# A minibinder against a DDT domain-containing protein

The target was a DDT domain-containing protein from Euteleosteomorpha, possibly just one domain of it.

Target sequence: MLMKAVEARKKAEERERLRQEKRDEKRLNKERKLELRRLELEIARELKKPNEDMCLADHKPLPEFSRIPGLILPGGAVSDCLMLMQFLRGFGKVLGFDVGVDVPTLGMLQEGLLNVGDSMGHVQDLLVRLLSLAVCDPGLPPGHKTKTMLGDHLTNVGINRDNVSEVLQMYMGAHCGQTDLAELALSLKTKAFQAHTPTQKASILGFLANELACSKSVVR

The starting design was an 85-residue minibinder with five strands and a helix: GEDEFDIEFVRELPQGRRLYRVSNPEYVFFLILSMNEDGNLILRLFDEDGRTVLNLEIPGPPVSLPTLLEGVKGFAAEFARLRRR

Its fifth strand lay along a target helix, with binder Leu56 against target Leu82, Met85 and Gln86. From the binder's own helix, Phe75 met target Leu82 and Met83, while Leu65 met Phe65 in a target loop. The connecting binder loop rested near target Leu106.

Every interface here was generated by a model and then scored, so structures and binding effects alike are predictions, not measurements. Each variant was built on the baseline, the best design up to that point.

## The binder's helix and fifth strand

L68A scored below the starting design. Leu68, in the binder's helix, had only grazed target Val78 and Leu106, yet with alanine the model could not place the binder reliably. The leucine may have supported the binder's own packing as well as that greasy patch.

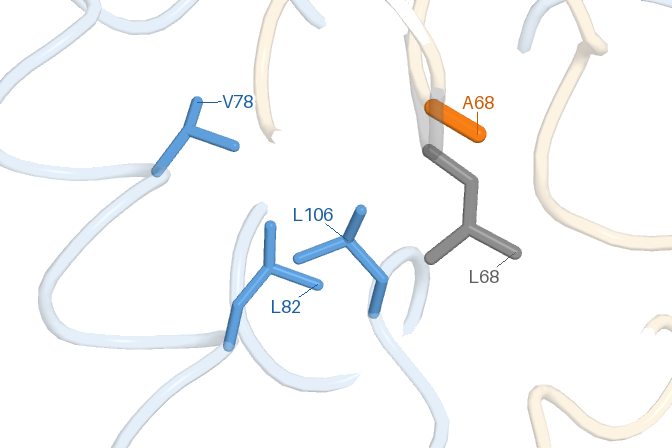
L68A beside target Val78, Leu82 and Leu106, with the old side chain gray, the new one orange and target residues blue. In every panel, a dashed line is a polar contact in that particular model; the discussion ignores those that don't recur across predictions.

L54M+N55D was predicted to bind far better and became the baseline. In the fifth strand, Asn55 had made a backbone hydrogen bond to target Gln86. Aspartate kept it and added a backbone bond and a salt bridge to target Arg89, despite the like charge of target Glu52 nearby. Binder Leu54 had packed against Gln86, whereas methionine brushed both Gln86 and Leu82. The pose shifted, bringing binder Leu33 onto target Leu62. Pairing with the arginine was a plausible benefit, but neither mutation was tested alone.

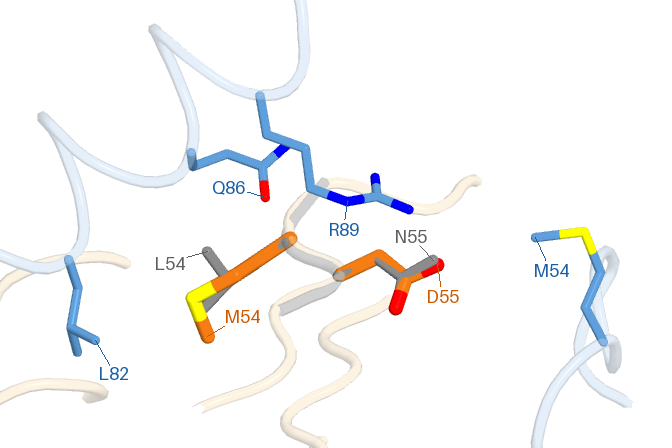
L54M+N55D near target Met54, Leu82, Gln86 and Arg89, with the old binder laid onto the new pose.

R44Y+E70L was far inferior by the score, and no dependable pose emerged. Arg44, in the binder's fourth strand, had hydrogen-bonded to the backbone of target Glu52, while helical Glu70 had just reached target Gly75. Losing the arginine's bond may have hurt, though both mutations replaced a charged side chain and either could have been responsible.

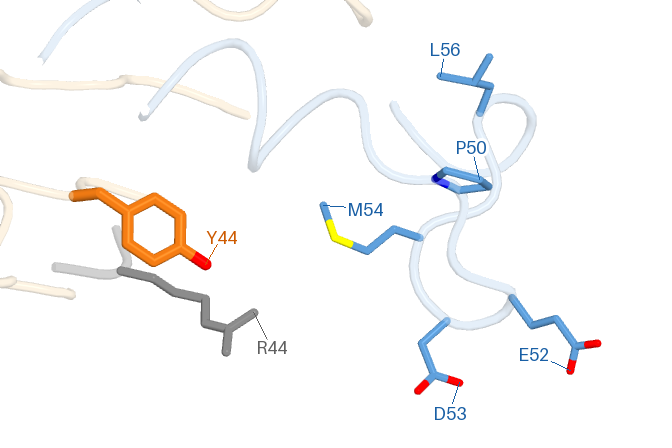
R44Y among target Pro50, Glu52, Asp53, Met54 and Leu56.

P61D scored level with the baseline and was not kept. This proline, in the loop before the binder's helix, had no consistent partner, and aspartate only skimmed target Gly107 in a shifted pose. The position apparently tolerated a charge without profiting from it.

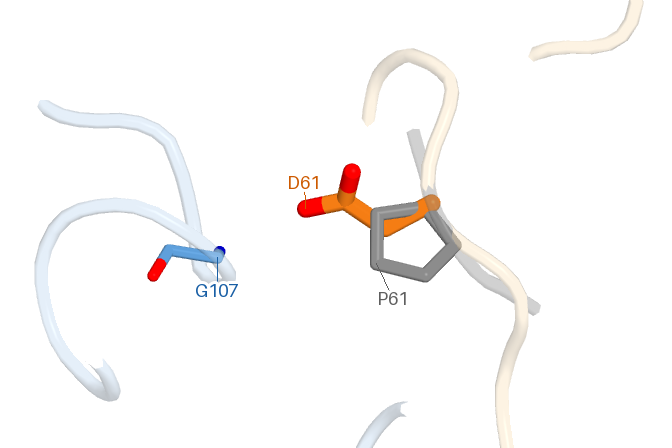
P61D next to target Gly107.

L56G was predicted to bind far worse. Binder Leu56 had nestled against target Leu82, Met85 and Gln86, and with glycine the complex had no convincing arrangement. Removing the side chain probably emptied a central hydrophobic contact, and glycine's flexibility may also have loosened the strand.

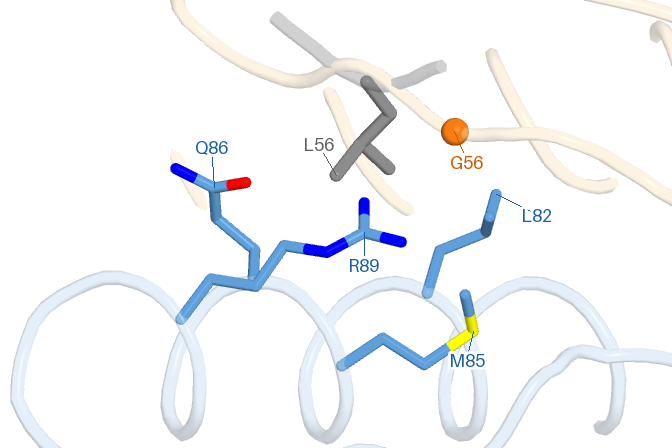
L56G facing target Leu82, Met85, Gln86 and Arg89.

## The sheet and its loops

R11V+Q15G was superior by the score and was carried forward. Arg11, in the binder's first strand, had brushed target Glu46, and Gln15, in the next loop, had brushed target Leu56, Ala57 and His59. Neither replacement kept a steady contact. Instead the pose moved, and binder Pro62 settled onto target Leu106 and Gly107. The benefit may therefore have been indirect, with shorter side chains allowing a better fit elsewhere.

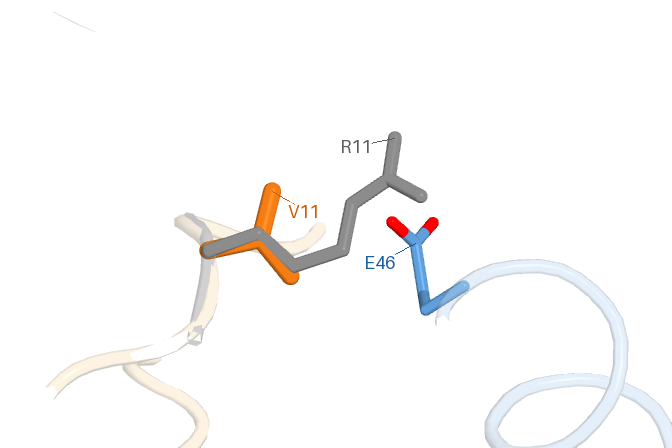
R11V near target Glu46, with the old binder laid onto the new pose.

G50L scored far below the new baseline. The glycine, in a binder loop, had no regular contact, whereas leucine packed against target Ile43. But the binder shifted and its Pro62 left target Leu106 and Gly107. The new hydrophobic contact seemingly cost more than it supplied, perhaps because the loop needed glycine's backbone freedom.

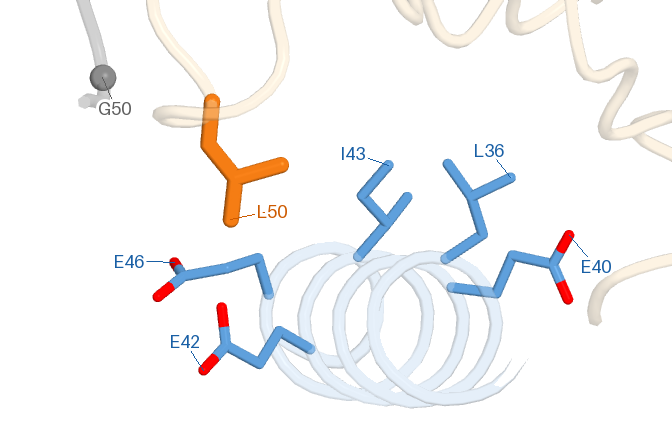
G50L alongside target Leu36, Glu40, Glu42, Ile43 and Glu46.

R51N+V63I was predicted to bind worse. Binder loop position 51 stayed clear of the target with either residue. Val63, in the loop before the helix, had lightly touched target Phe65, Ser66, Val78, Leu106 and Gln110, and isoleucine retained only the first two. Neighboring Pro62 also lost its packing, so the extra bulk may have displaced this loop, although the asparagine's part was unresolved.

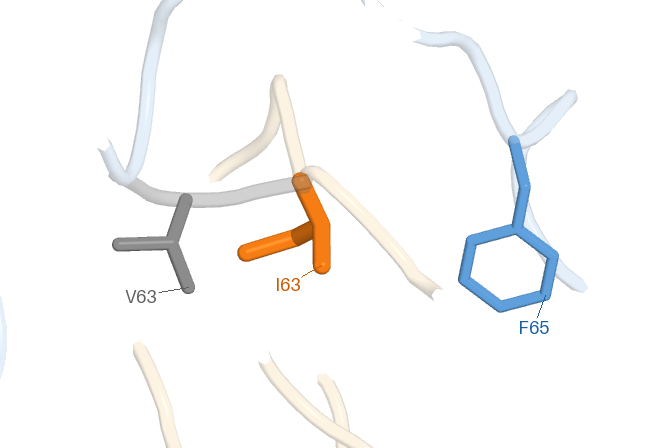
V63I beside target Phe65, with the old binder laid onto the new pose.

L41V+G71N was far inferior by the score and left the binder's placement uncertain. Leu41, in the fourth strand, had packed against target Phe65, and Gly71, in the binder's helix, had lain close to target Gly75, Val78, Ser79 and Leu82. Valine may have been too short to reach, or asparagine too large for the gap between helices.

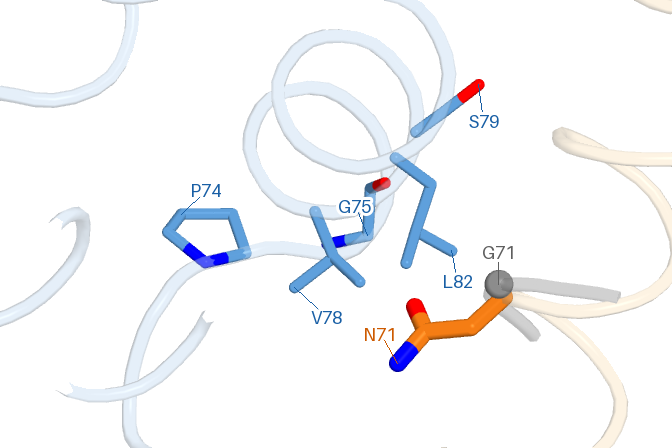
G71N opposite target Pro74, Gly75, Val78, Ser79 and Leu82.

F46Y scored far below the baseline, although it added only a hydroxyl group. Neither ring at this position in the binder's fourth strand held a steady target contact. The pose moved and binder Pro62 came off target Leu106 and Gly107, but the local contacts did not explain why.

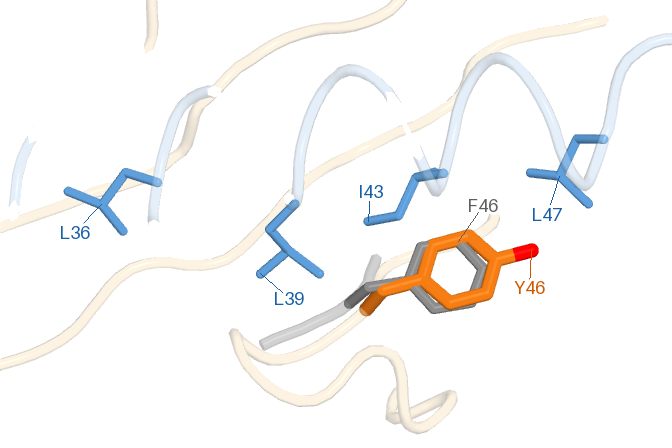
F46Y near target Leu36, Leu39, Ile43 and Leu47.

P62V+S64W was predicted to bind worse. Binder Pro62 had packed on target Leu106 and Gly107 and made a backbone hydrogen bond to Gln110, while valine met target Gly70 instead. Binder Ser64 had grazed target Arg67, and tryptophan lay against Ser66. The salt bridge from binder Asp55 to target Arg89, which had lapsed in the baseline, returned, but apparently could not make up for the rearranged loop.

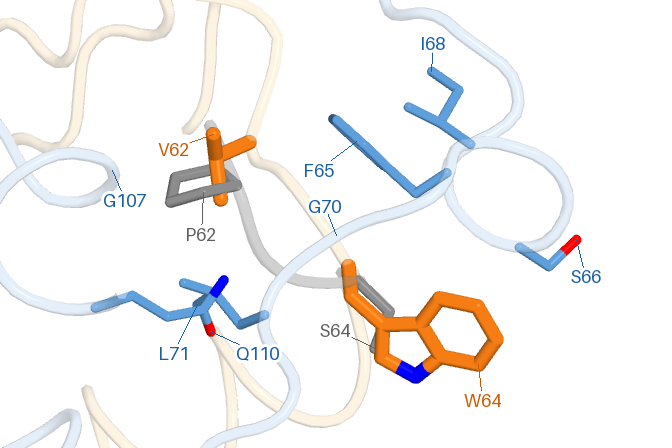
P62V+S64W with target Phe65, Ser66, Ile68, Gly70, Leu71, Gly107 and Gln110, the old binder laid onto the new pose.

F46L+R51E was inferior by the score. Unlike the phenylalanine, binder Leu46 just reached target Ile43, while position 51 still had no partner. Binder Leu13 and Pro14 gained packing on target Lys48, as did binder Arg18 on target Phe65. Once more, however, binder Pro62 lost Leu106 and Gly107, suggesting that this contact was worth more than the additions.

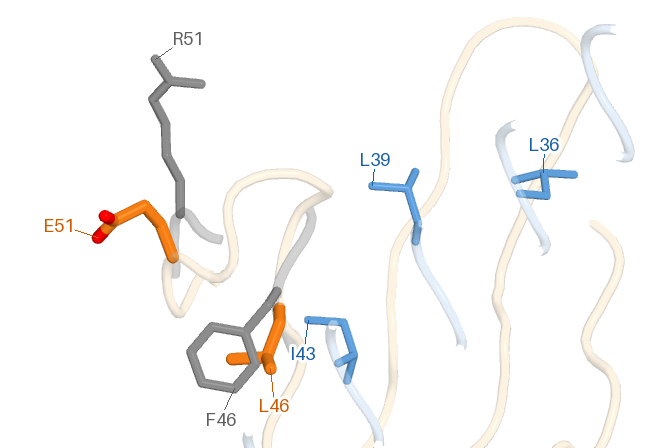
F46L+R51E with target Leu36, Leu39 and Ile43.

S64P was predicted to bind better and became the baseline. Where serine had only brushed target Arg67, proline packed against target Ile68 and Ile72, though binder Pro59 lost its contact with target Thr105. The compact, nonpolar ring probably suited the two isoleucines, and it may have stiffened the approach to the binder's helix.

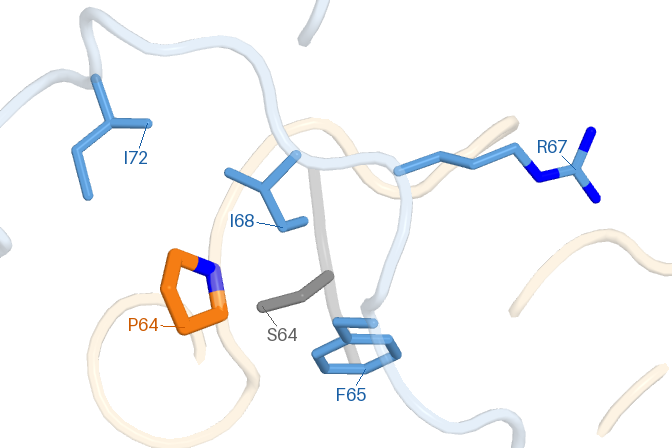
S64P beside target Phe65, Arg67, Ile68 and Ile72.

## Around the target's Gln86 and Phe65

D55K scored far below that baseline. Binder Asp55 had made backbone hydrogen bonds to target Gln86 and Arg89, and lysine kept only the first. The pose shifted, and binder Leu56 lost its packing on Gln86. A positive charge beside the arginine was probably repelled, disturbing the strand.

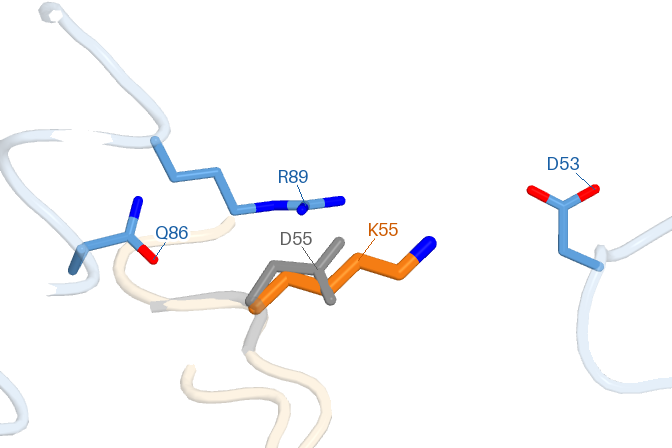
D55K near target Asp53, Gln86 and Arg89.

D55N+F75Y was predicted to bind far worse, with no trustworthy model of the complex. Asparagine removed the negative charge from the binder residue bonded to target Gln86 and Arg89. Tyrosine added a hydroxyl to a helix residue that had packed against target Leu82, Met83 and Gln86. The starting design had docked with Asn55, which cast some suspicion on the tyrosine, but the two effects were not separated.

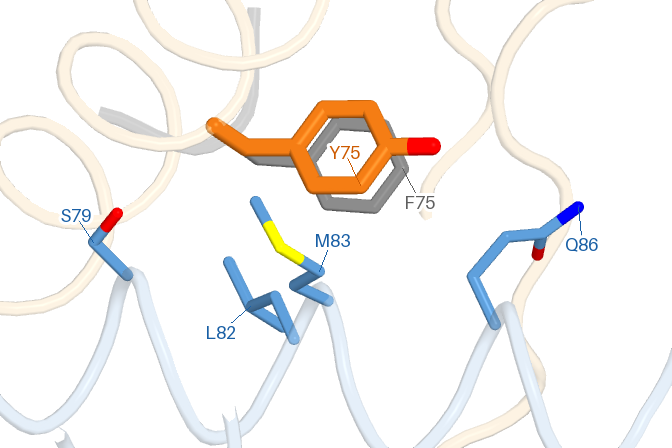
F75Y facing target Ser79, Leu82, Met83 and Gln86.

L33D+L65F was far inferior by the score, and the model again failed to settle on a pose. Leu33, in the binder's third strand, had packed against target Leu62, and the binder's helical Leu65 against target Phe65. A charge would suit the first contact poorly, and a larger ring might have crowded the second.

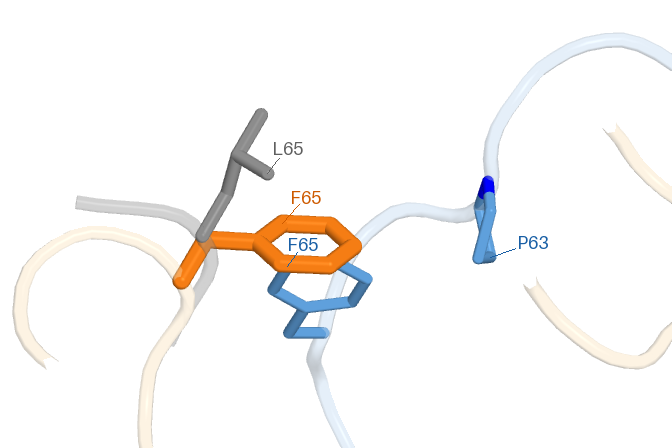
L65F near target Pro63 and Phe65, with the variant laid onto the earlier design's pose.

## What the target's surface wants

The best design carried R11V+Q15G+L54M+N55D+S64P. It scored far above the start, and its interface was modelled with confidence.

Final sequence: GEDEFDIEFVVELPGGRRLYRVSNPEYVFFLILSMNEDGNLILRLFDEDGRTVMDLEIPGPPVPLPTLLEGVKGFAAEFARLRRR

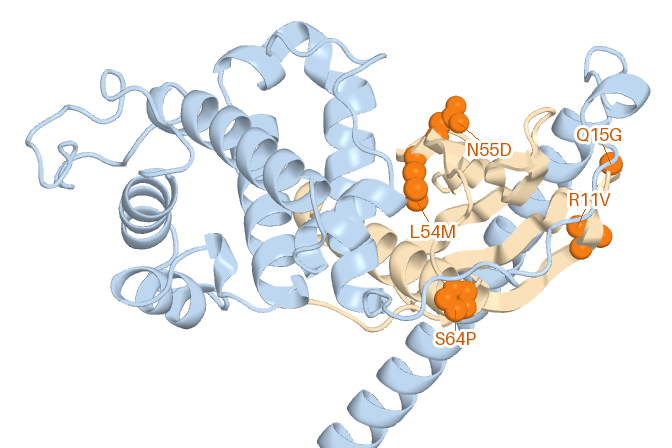
The whole final complex, with the target pale blue, the binder pale orange and side chains that differ from the start as orange spheres.

The predictions favored hydrophobic cover over target Leu82, Met83, Met85 and Gln86, supplied by binder Met54, Leu56 and Phe75, with Leu56 the most directly tested. Between those strand residues they favored aspartate at 55, bonded through the backbone to target Gln86 and Arg89. At the edges, binder Glu78 hydrogen-bonded to target Asn210, and binder Arg21 formed a salt bridge with target Glu40.

They also favored compact nonpolar residues along the binder's loop: Ile58 and Pro62 at target Leu106, and Pro64 at target Ile68 and Ile72. Binder leucines 33 and 65 covered target Leu62 and Phe65, while short side chains at 11 and 15 were favored as a pair.

The predictions argued against trimming binder Leu56 or Leu68, placing lysine at 55, or replacing Gly50 with leucine or Phe46 with tyrosine. Less certainly, since these mutations came in pairs, they discouraged a charge at 33 and extra bulk at 63, 65, 71 or 75. Every variant that pulled binder Pro62 off target Leu106 and Gly107 scored below its baseline, even when it gained contacts elsewhere.